The target is a DUF3237 domain-containing protein from Fulvivirga imtechensis.

Target sequence: MNESALLFEEEVRLTNVKEYGFSWERFASGKEPIPAEGLRFDIHFEGDVSGDLVAGTIKGVDYLTVRADGRLFLQLYAAITTNDGAVISVTESGINDNGHLRLNMDFHANDDRYRWLNHKHVWGLGTVNFETGEVKIKGYHR

Starting binder, a nanobody numbered sequentially along its chain: DVQLQESGGGLVQAGGSLRLSCAASGSVSRFLVMGWWRQAPGKEREFVARIDKKGTTDLADSVKGRFTISIDSAENTLALQMNRLKPEDTAVYYCFAFNAQFYWGQGTQVTVSS

Co-folded model of the target and the binder:
Amino acid sequence: MNESALLFEEEVRLTNVKEYGFSWERFASGKEPIPAEGLRFDIHFEGDVSGDLVAGTIKGVDYLTVRADGRLFLQLYAAITTNDGAVISVTESGINDNGHLRLNMDFHANDDRYRWLNHKHVWGLGTVNFETGEVKIKGYHR
Amino acid sequence: DVQLQESGGGLVQAGGSLRLSCAASGSVSRFLVMGWWRQAPGKEREFVARIDKKGTTDLADSVKGRFTISIDSAENTLALQMNRLKPEDTAVYYCFAFNAQFYWGQGTQVTVSS
């Protein structure tokens, strides 16, 4: 099954973390148990998308859930502003395991130049470095 | 996949010493924080010690001055040196590591007799 082709690369930085009563620092310290209800963070990000068919900037939010067992579940909503002026909606979901991201990506575009994205099954593989805030993702399609 | 394996637990008389080790699958250098928690019978788990990538350590007040945490890069292990052990140090000791999420070992029993 020869199905994976690189569609684009993202290089983004985490810019802000919204907390809901339990700080990111306390979570990452290793000094406290995760509460039974888990934790929630909104992690803002922005950066660049590069690719032959899609290029521009991206800005969005990861509505991150931390389960009581410590597993991370990601739900992202973002917008790509292409170099030629289109705005594309991106919704992503997946996991972060040991800094390795595995994401499903859904696009919505009404601009004729990018409507072909509506018909693509795209998944992302990437890395996140919480120490530096650097995130690199490769989006693949079939 | 991250696997953590503790060793070095056992029975020791009060005043004695033990050294716990935690081996990791893959390099310990990839973790932002490593450390130890413990759980005594019938009690909640409690924090013991942590060490970050810069080598900065933090220990629970109950073990300061008696326990030392370190990373042995050559052996690819986290260590906990426990000196002047007391009966209240009796517990299962769990190794943990953090990078994006927490990983835990299965624990090793430490028993301190009077």

Every structure and binding effect described here is predicted by computation rather than measured.

What does Phe96Pro do in the binder's CDR3 loop?

Prediction: Computed binding goes down, and the starting design remains the current lead. Neither version is placed reliably on the target, so contacts cannot explain the drop.

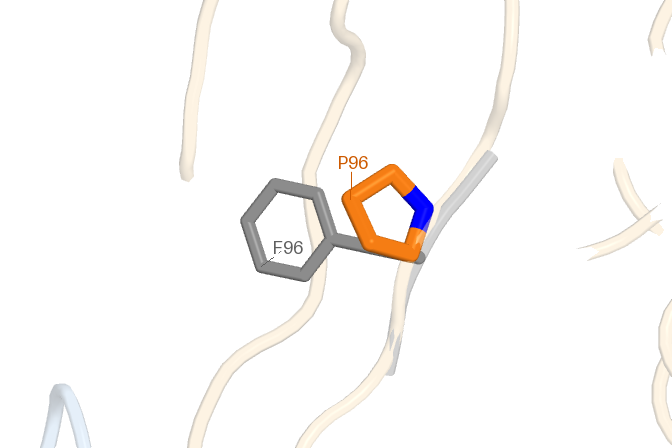
Phe96Pro, with the old binder overlaid on the new pose, old side chain gray and new orange; target residues would be blue, but none is near enough. The close-ups each come from a single predicted structure, whose polar contacts are dashed; only those that persist from model to model count as bonds in the text.

How does the polar swap Phe96Asn fare?

Prediction: Predicted affinity is lower, so Phe96 stays. Again there is no dependable pose to interpret.

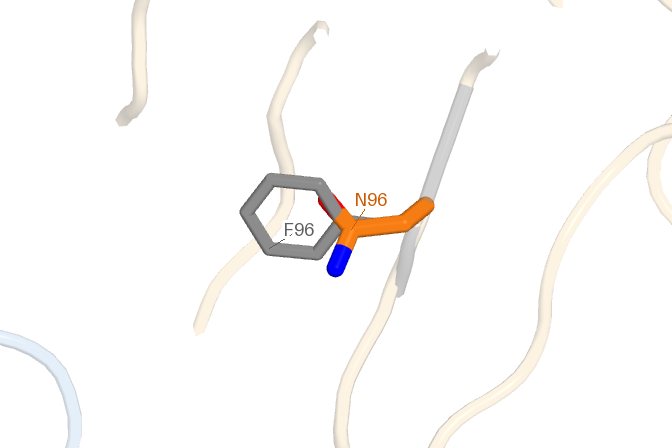
Phe96Asn, with the old binder overlaid on the new pose and no target residue near enough to draw.

What about Phe102Val, further along CDR3?

Prediction: This is a poorer predicted binder and is set aside. With both poses uncertain, the cost cannot be traced to a contact.

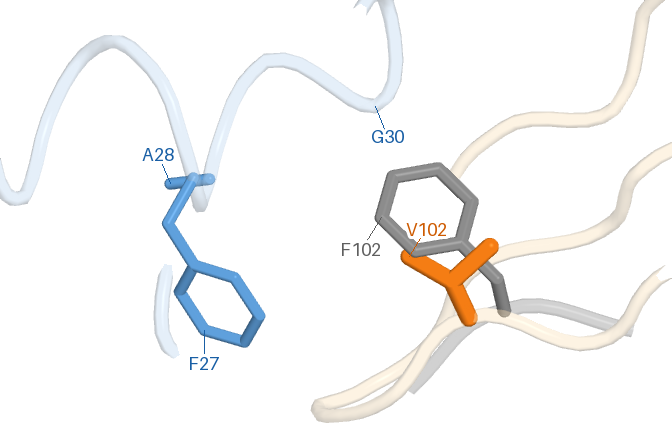
Phe102Val with target Phe27, Ala28 and Gly30.

What comes of Phe31Gln/Asn99Tyr, in CDR1 and CDR3?

Prediction: Computed binding rises sharply, making this the current lead. A defined pose emerges, with Gln31 hydrogen-bonded to target Asn98. Tyr99 lies against the target's Asn98, Gly99 and Phe130 and hydrogen-bonds to its Val128 backbone. A ring with a polar tip plausibly suits this mixed surface, though the step cannot apportion credit between the swaps.

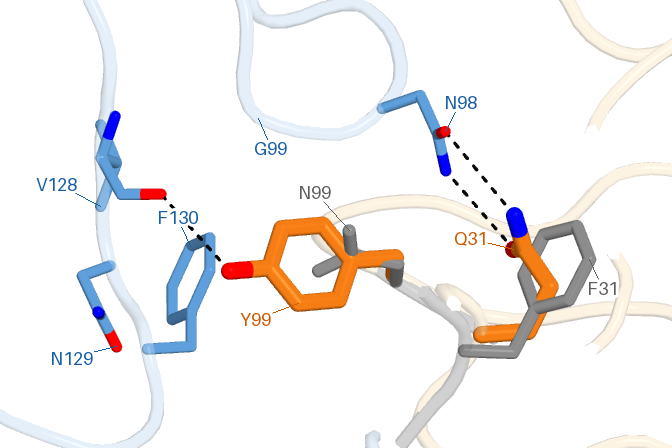
Phe31Gln/Asn99Tyr with target Asn98, Gly99, Val128 and Phe130.

How does the design respond to Val33Thr/Asp58Val, in CDR1 and CDR2?

Prediction: It is far less likely to bind, by the model, and the pair is dropped. Val33 only grazed target Ala28 and Ser29, while Asp58 formed a salt bridge with target Lys31. The pose is now uncertain. Losing the charge pair is a plausible cause, but Thr33 may contribute.

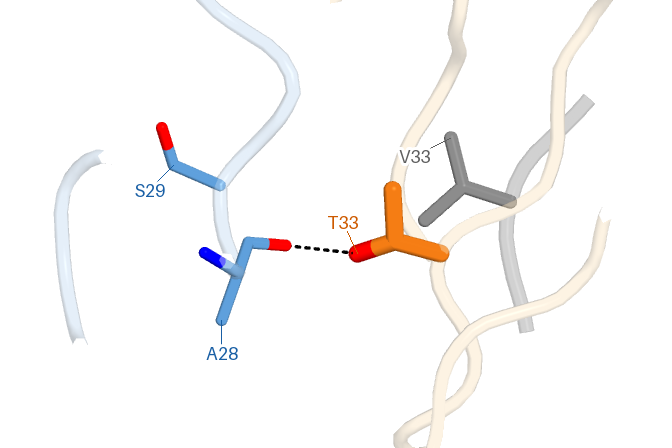
Val33Thr with target Ala28 and Ser29.

Where does Gln31Arg/Tyr99Ser take the design?

Prediction: Predicted affinity is much lower, leaving the current lead in place. Gln31 had bonded to target Asn98, and Tyr99 had covered the patch around target Phe130; now the binder has no clear placement. Serine keeps a hydroxyl but lacks tyrosine's reach and flat face, which may matter alongside arginine's added bulk and charge.

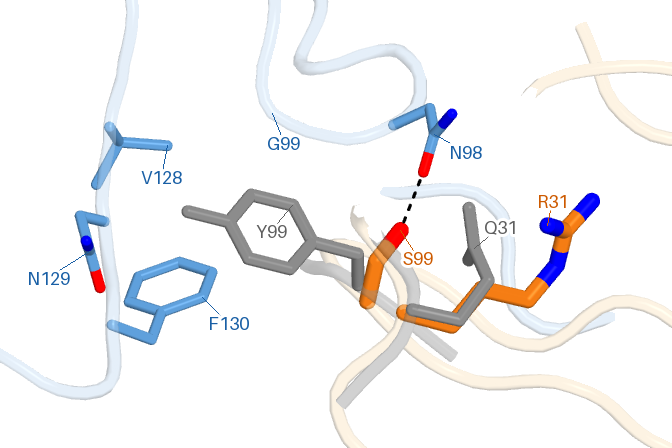
Gln31Arg/Tyr99Ser with target Asn98, Gly99, Val128 and Phe130.

And Lys53Arg/Tyr99Asn, in CDR2 and CDR3?

Prediction: Computed binding falls steeply, and neither swap is kept. The model again cannot settle on a pose. Lys53 had a salt bridge with target Glu131, which arginine could in principle preserve, so suspicion falls mainly on the missing ring at binder position 99.

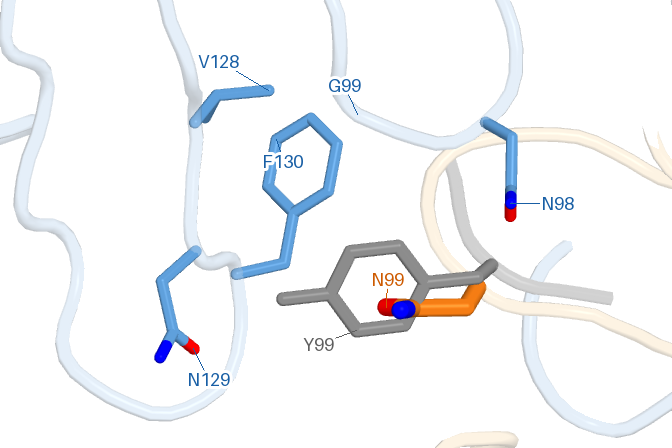
Tyr99Asn with target Asn98, Gly99, Val128 and Phe130.

What is the effect of Tyr103Lys in CDR3?

Prediction: This is a better predicted binder and becomes the current lead. Lysine still touches target Asn98 but gives up tyrosine's hydrogen bonds to target Asp97 and the Asn98 backbone. Elsewhere, binder Phe47 meets target Gly30, Lys53 settles against target Glu131, and the Ala100 backbone bonds to target Asn98, while binder Asp1, Val2 and Arg30 lose contacts. The gain may come from this rearrangement, since lysine's own contacts do not explain it.

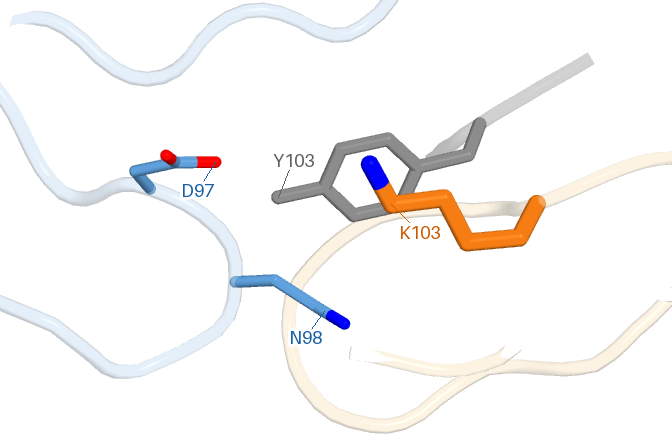
Tyr103Lys with target Asp97 and Asn98.

What happens when Phe102Tyr adds a hydroxyl?

Prediction: Predicted affinity is higher, and the swap joins the current lead. Phenylalanine rested against target Phe27, Ala28 and Gly30. Tyrosine stays against Phe27 and Gly30 and hydrogen-bonds to the backbone of each, probably satisfying polar groups that a bare ring cannot. Binder Arg30 and Gln101 also gain bonds to the target backbone, at Asn98 and Gly70 respectively.

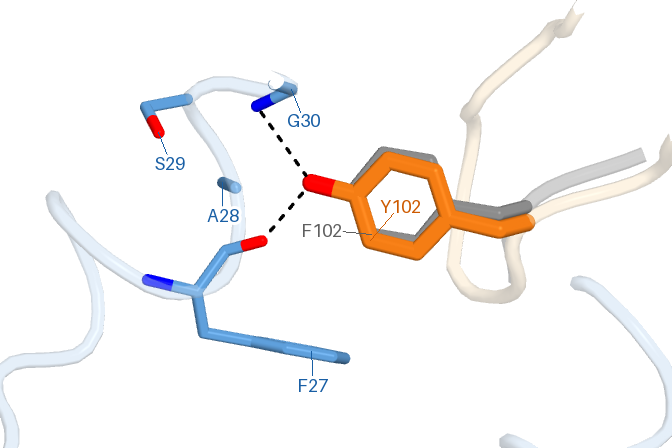
Phe102Tyr with target Phe27, Ala28, Ser29 and Gly30.

How does Leu32Asn/Gln101Arg, in CDR1 and CDR3, turn out?

Prediction: The model finds it much less likely to bind, so it is discarded. Leu32 lay against target Phe130 and Glu131, while Gln101 touched target Leu72 and bonded to the backbone of target Gly70 and Asn98. No trustworthy pose remains. Either lost hydrophobic contact or a bulky positive group near target Arg71 could be responsible.

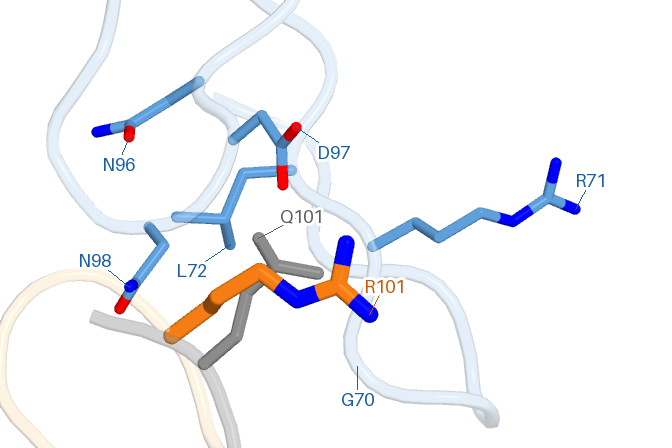
Gln101Arg with target Gly70, Arg71, Leu72 and Asn98.

What follows from Ala100Gly/Lys103Tyr in CDR3?

Prediction: Computed binding goes up, and both swaps enter the current lead. Ala100 pressed against target Asn98 and Phe130, whereas glycine merely brushes target Trp24, Phe27, Leu72 and Phe130. Tyr103 recovers its bonds to target Asp97 and Asn98, and binder Asp1 and Val2 return to those residues, although Ala100's backbone bond and Gln101's earlier bonds are gone. Since lysine previously outdid tyrosine here, the value of position 103 seems to depend on its neighbors, perhaps through glycine letting the loop reseat.

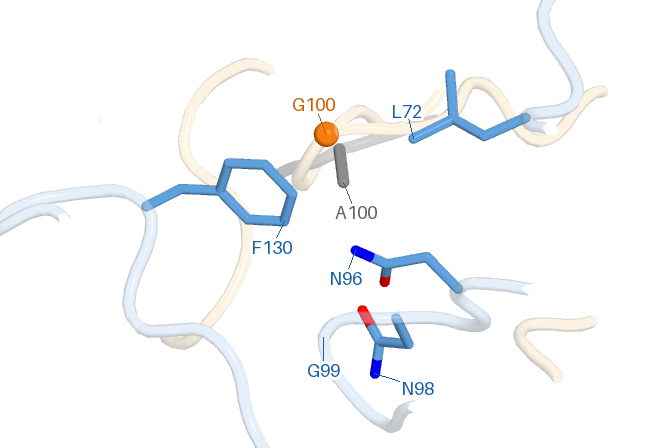
Ala100Gly with target Leu72, Asn96, Asn98 and Phe130.

What does Arg30Ser/Tyr102Leu, in CDR1 and CDR3, bring?

Prediction: A far poorer predicted binder results, and the current lead stands. Arg30 touched target Asn98 and bonded to its backbone; serine makes no lasting contact. Leu102 still reaches target Phe27 and Ile34, but loses tyrosine's hydrogen bonds and its contact with target Gly30 and Gly70. Both shorter side chains give up polar links, so either may be costly.

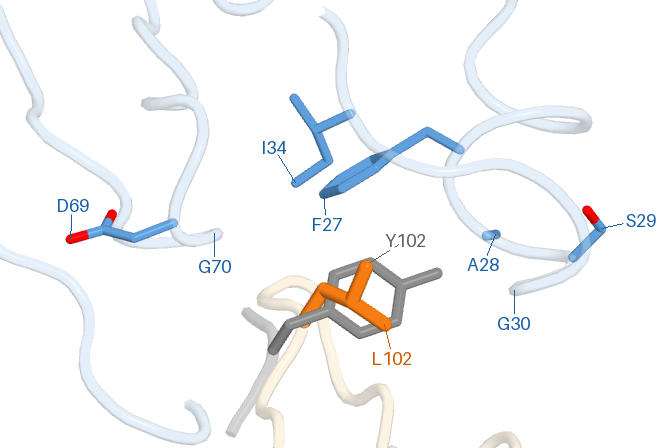
Tyr102Leu with target Phe27, Gly30, Ile34 and Gly70.

How do the hydrophobic swaps Arg50Leu/Tyr103Ile, in CDR2 and CDR3, compare?

Prediction: Predicted affinity is lower, and they are not carried forward. Leu50 sits against target Gly30 and Lys31 but cannot make arginine's bond to the target Ser29 backbone. Ile103 touches target Asn98 without tyrosine's bonds to it and Asp97. Nonpolar contact apparently fails to make up for the lost polar interactions.

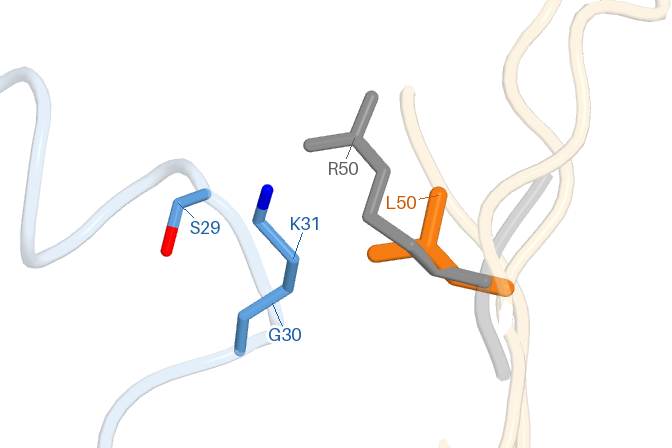
Arg50Leu with target Ser29, Gly30 and Lys31.

What if Tyr99Asn/Tyr102Phe restores the starting residues at these CDR3 positions?

Prediction: Computed binding drops heavily, so both tyrosines stay. Asn99 bonds to target Asn98 but abandons target Gly99, Val128 and Phe130. Phe102 keeps the ring contacts and the main-chain bond to target Gly70, yet loses the bonds to target Phe27 and Gly30. Earlier steps suggest that both losses matter.

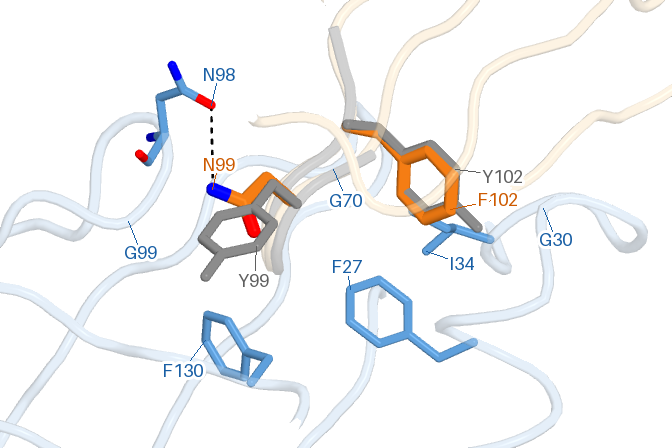
Tyr99Asn/Tyr102Phe with target Phe27, Gly30, Gly70, Asn98 and Phe130.

How does Tyr102Ile fare on its own?

Prediction: Predicted affinity is far lower, and the swap is rejected. Isoleucine retains contact with target Ile34 and the main-chain bond to target Gly70, but no longer reaches target Phe27 or Gly30. Binder Phe47 also leaves target Gly30. Together with the valine and leucine variants, this suggests that hydrophobicity alone cannot replace the ring.

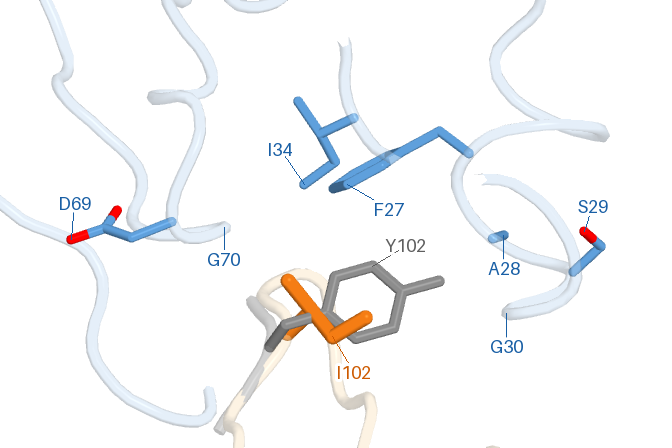
Tyr102Ile with target Phe27, Gly30, Ile34 and Gly70.

What does Tyr103Thr do?

Prediction: The design is less likely to bind, by the model, and Tyr103 is retained. Threonine has a hydroxyl but appears too short to reach target Asp97 and Asn98, making no steady contact. Binder Gln101 also loses contact with target Arg71 and its bond to the target Leu72 backbone.

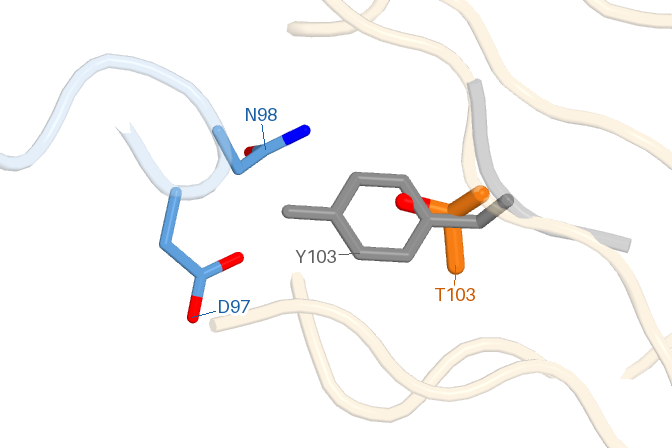
Tyr103Thr with target Asp97 and Asn98.

The best design overall carries Phe31Gln/Asn99Tyr/Ala100Gly/Phe102Tyr, with position 103 back at tyrosine. It is a far better predicted binder than the start, and its modelled interface is confident.

Final sequence: DVQLQESGGGLVQAGGSLRLSCAASGSVSRQLVMGWWRQAPGKEREFVARIDKKGTTDLADSVKGRFTISIDSAENTLALQMNRLKPEDTAVYYCFAFYGQYYWGQGTQVTVSS

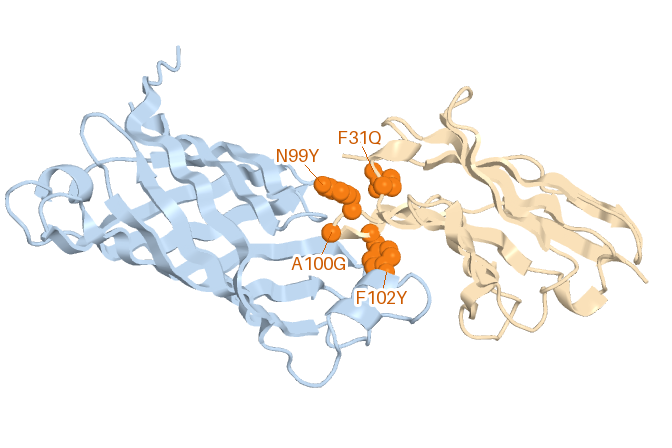
The final complex, target pale blue and binder pale orange, with side chains that differ from the start as orange spheres.

Against this target, the predictions favor side chains that combine broad contact with hydrogen bonds to the target's backbone. The clearest case is binder Tyr102, at target Phe27 and Gly30. Binder Tyr99 appears to do similar work around target Val128 and Phe130, though it was never swapped alone. Between them, glycine at binder position 100 is favored when paired with Tyr103. Position 103 seems to need length and a polar end, with the choice of tyrosine or lysine depending on the surrounding loop.

The favored design also offers polar partners to target Asn98 through Arg30 and Gln31, and to the target backbone through Arg50 and Gln101. Binder Asp58 and Lys53 complement the charges of target Lys31 and Glu131, which binder Leu32 also touches. Support for these comes only from modelled contacts and paired swaps. Binder Trp37, Phe47, Phe96 and Phe98 supply aromatic surface along target residues 27 to 33.

The predictions argue against small polar residues at binder position 99, aliphatic residues at 102, threonine at 103, and proline or asparagine at 96. More tentatively, they discourage trading a hydrogen bond or salt bridge for a purely hydrophobic side chain.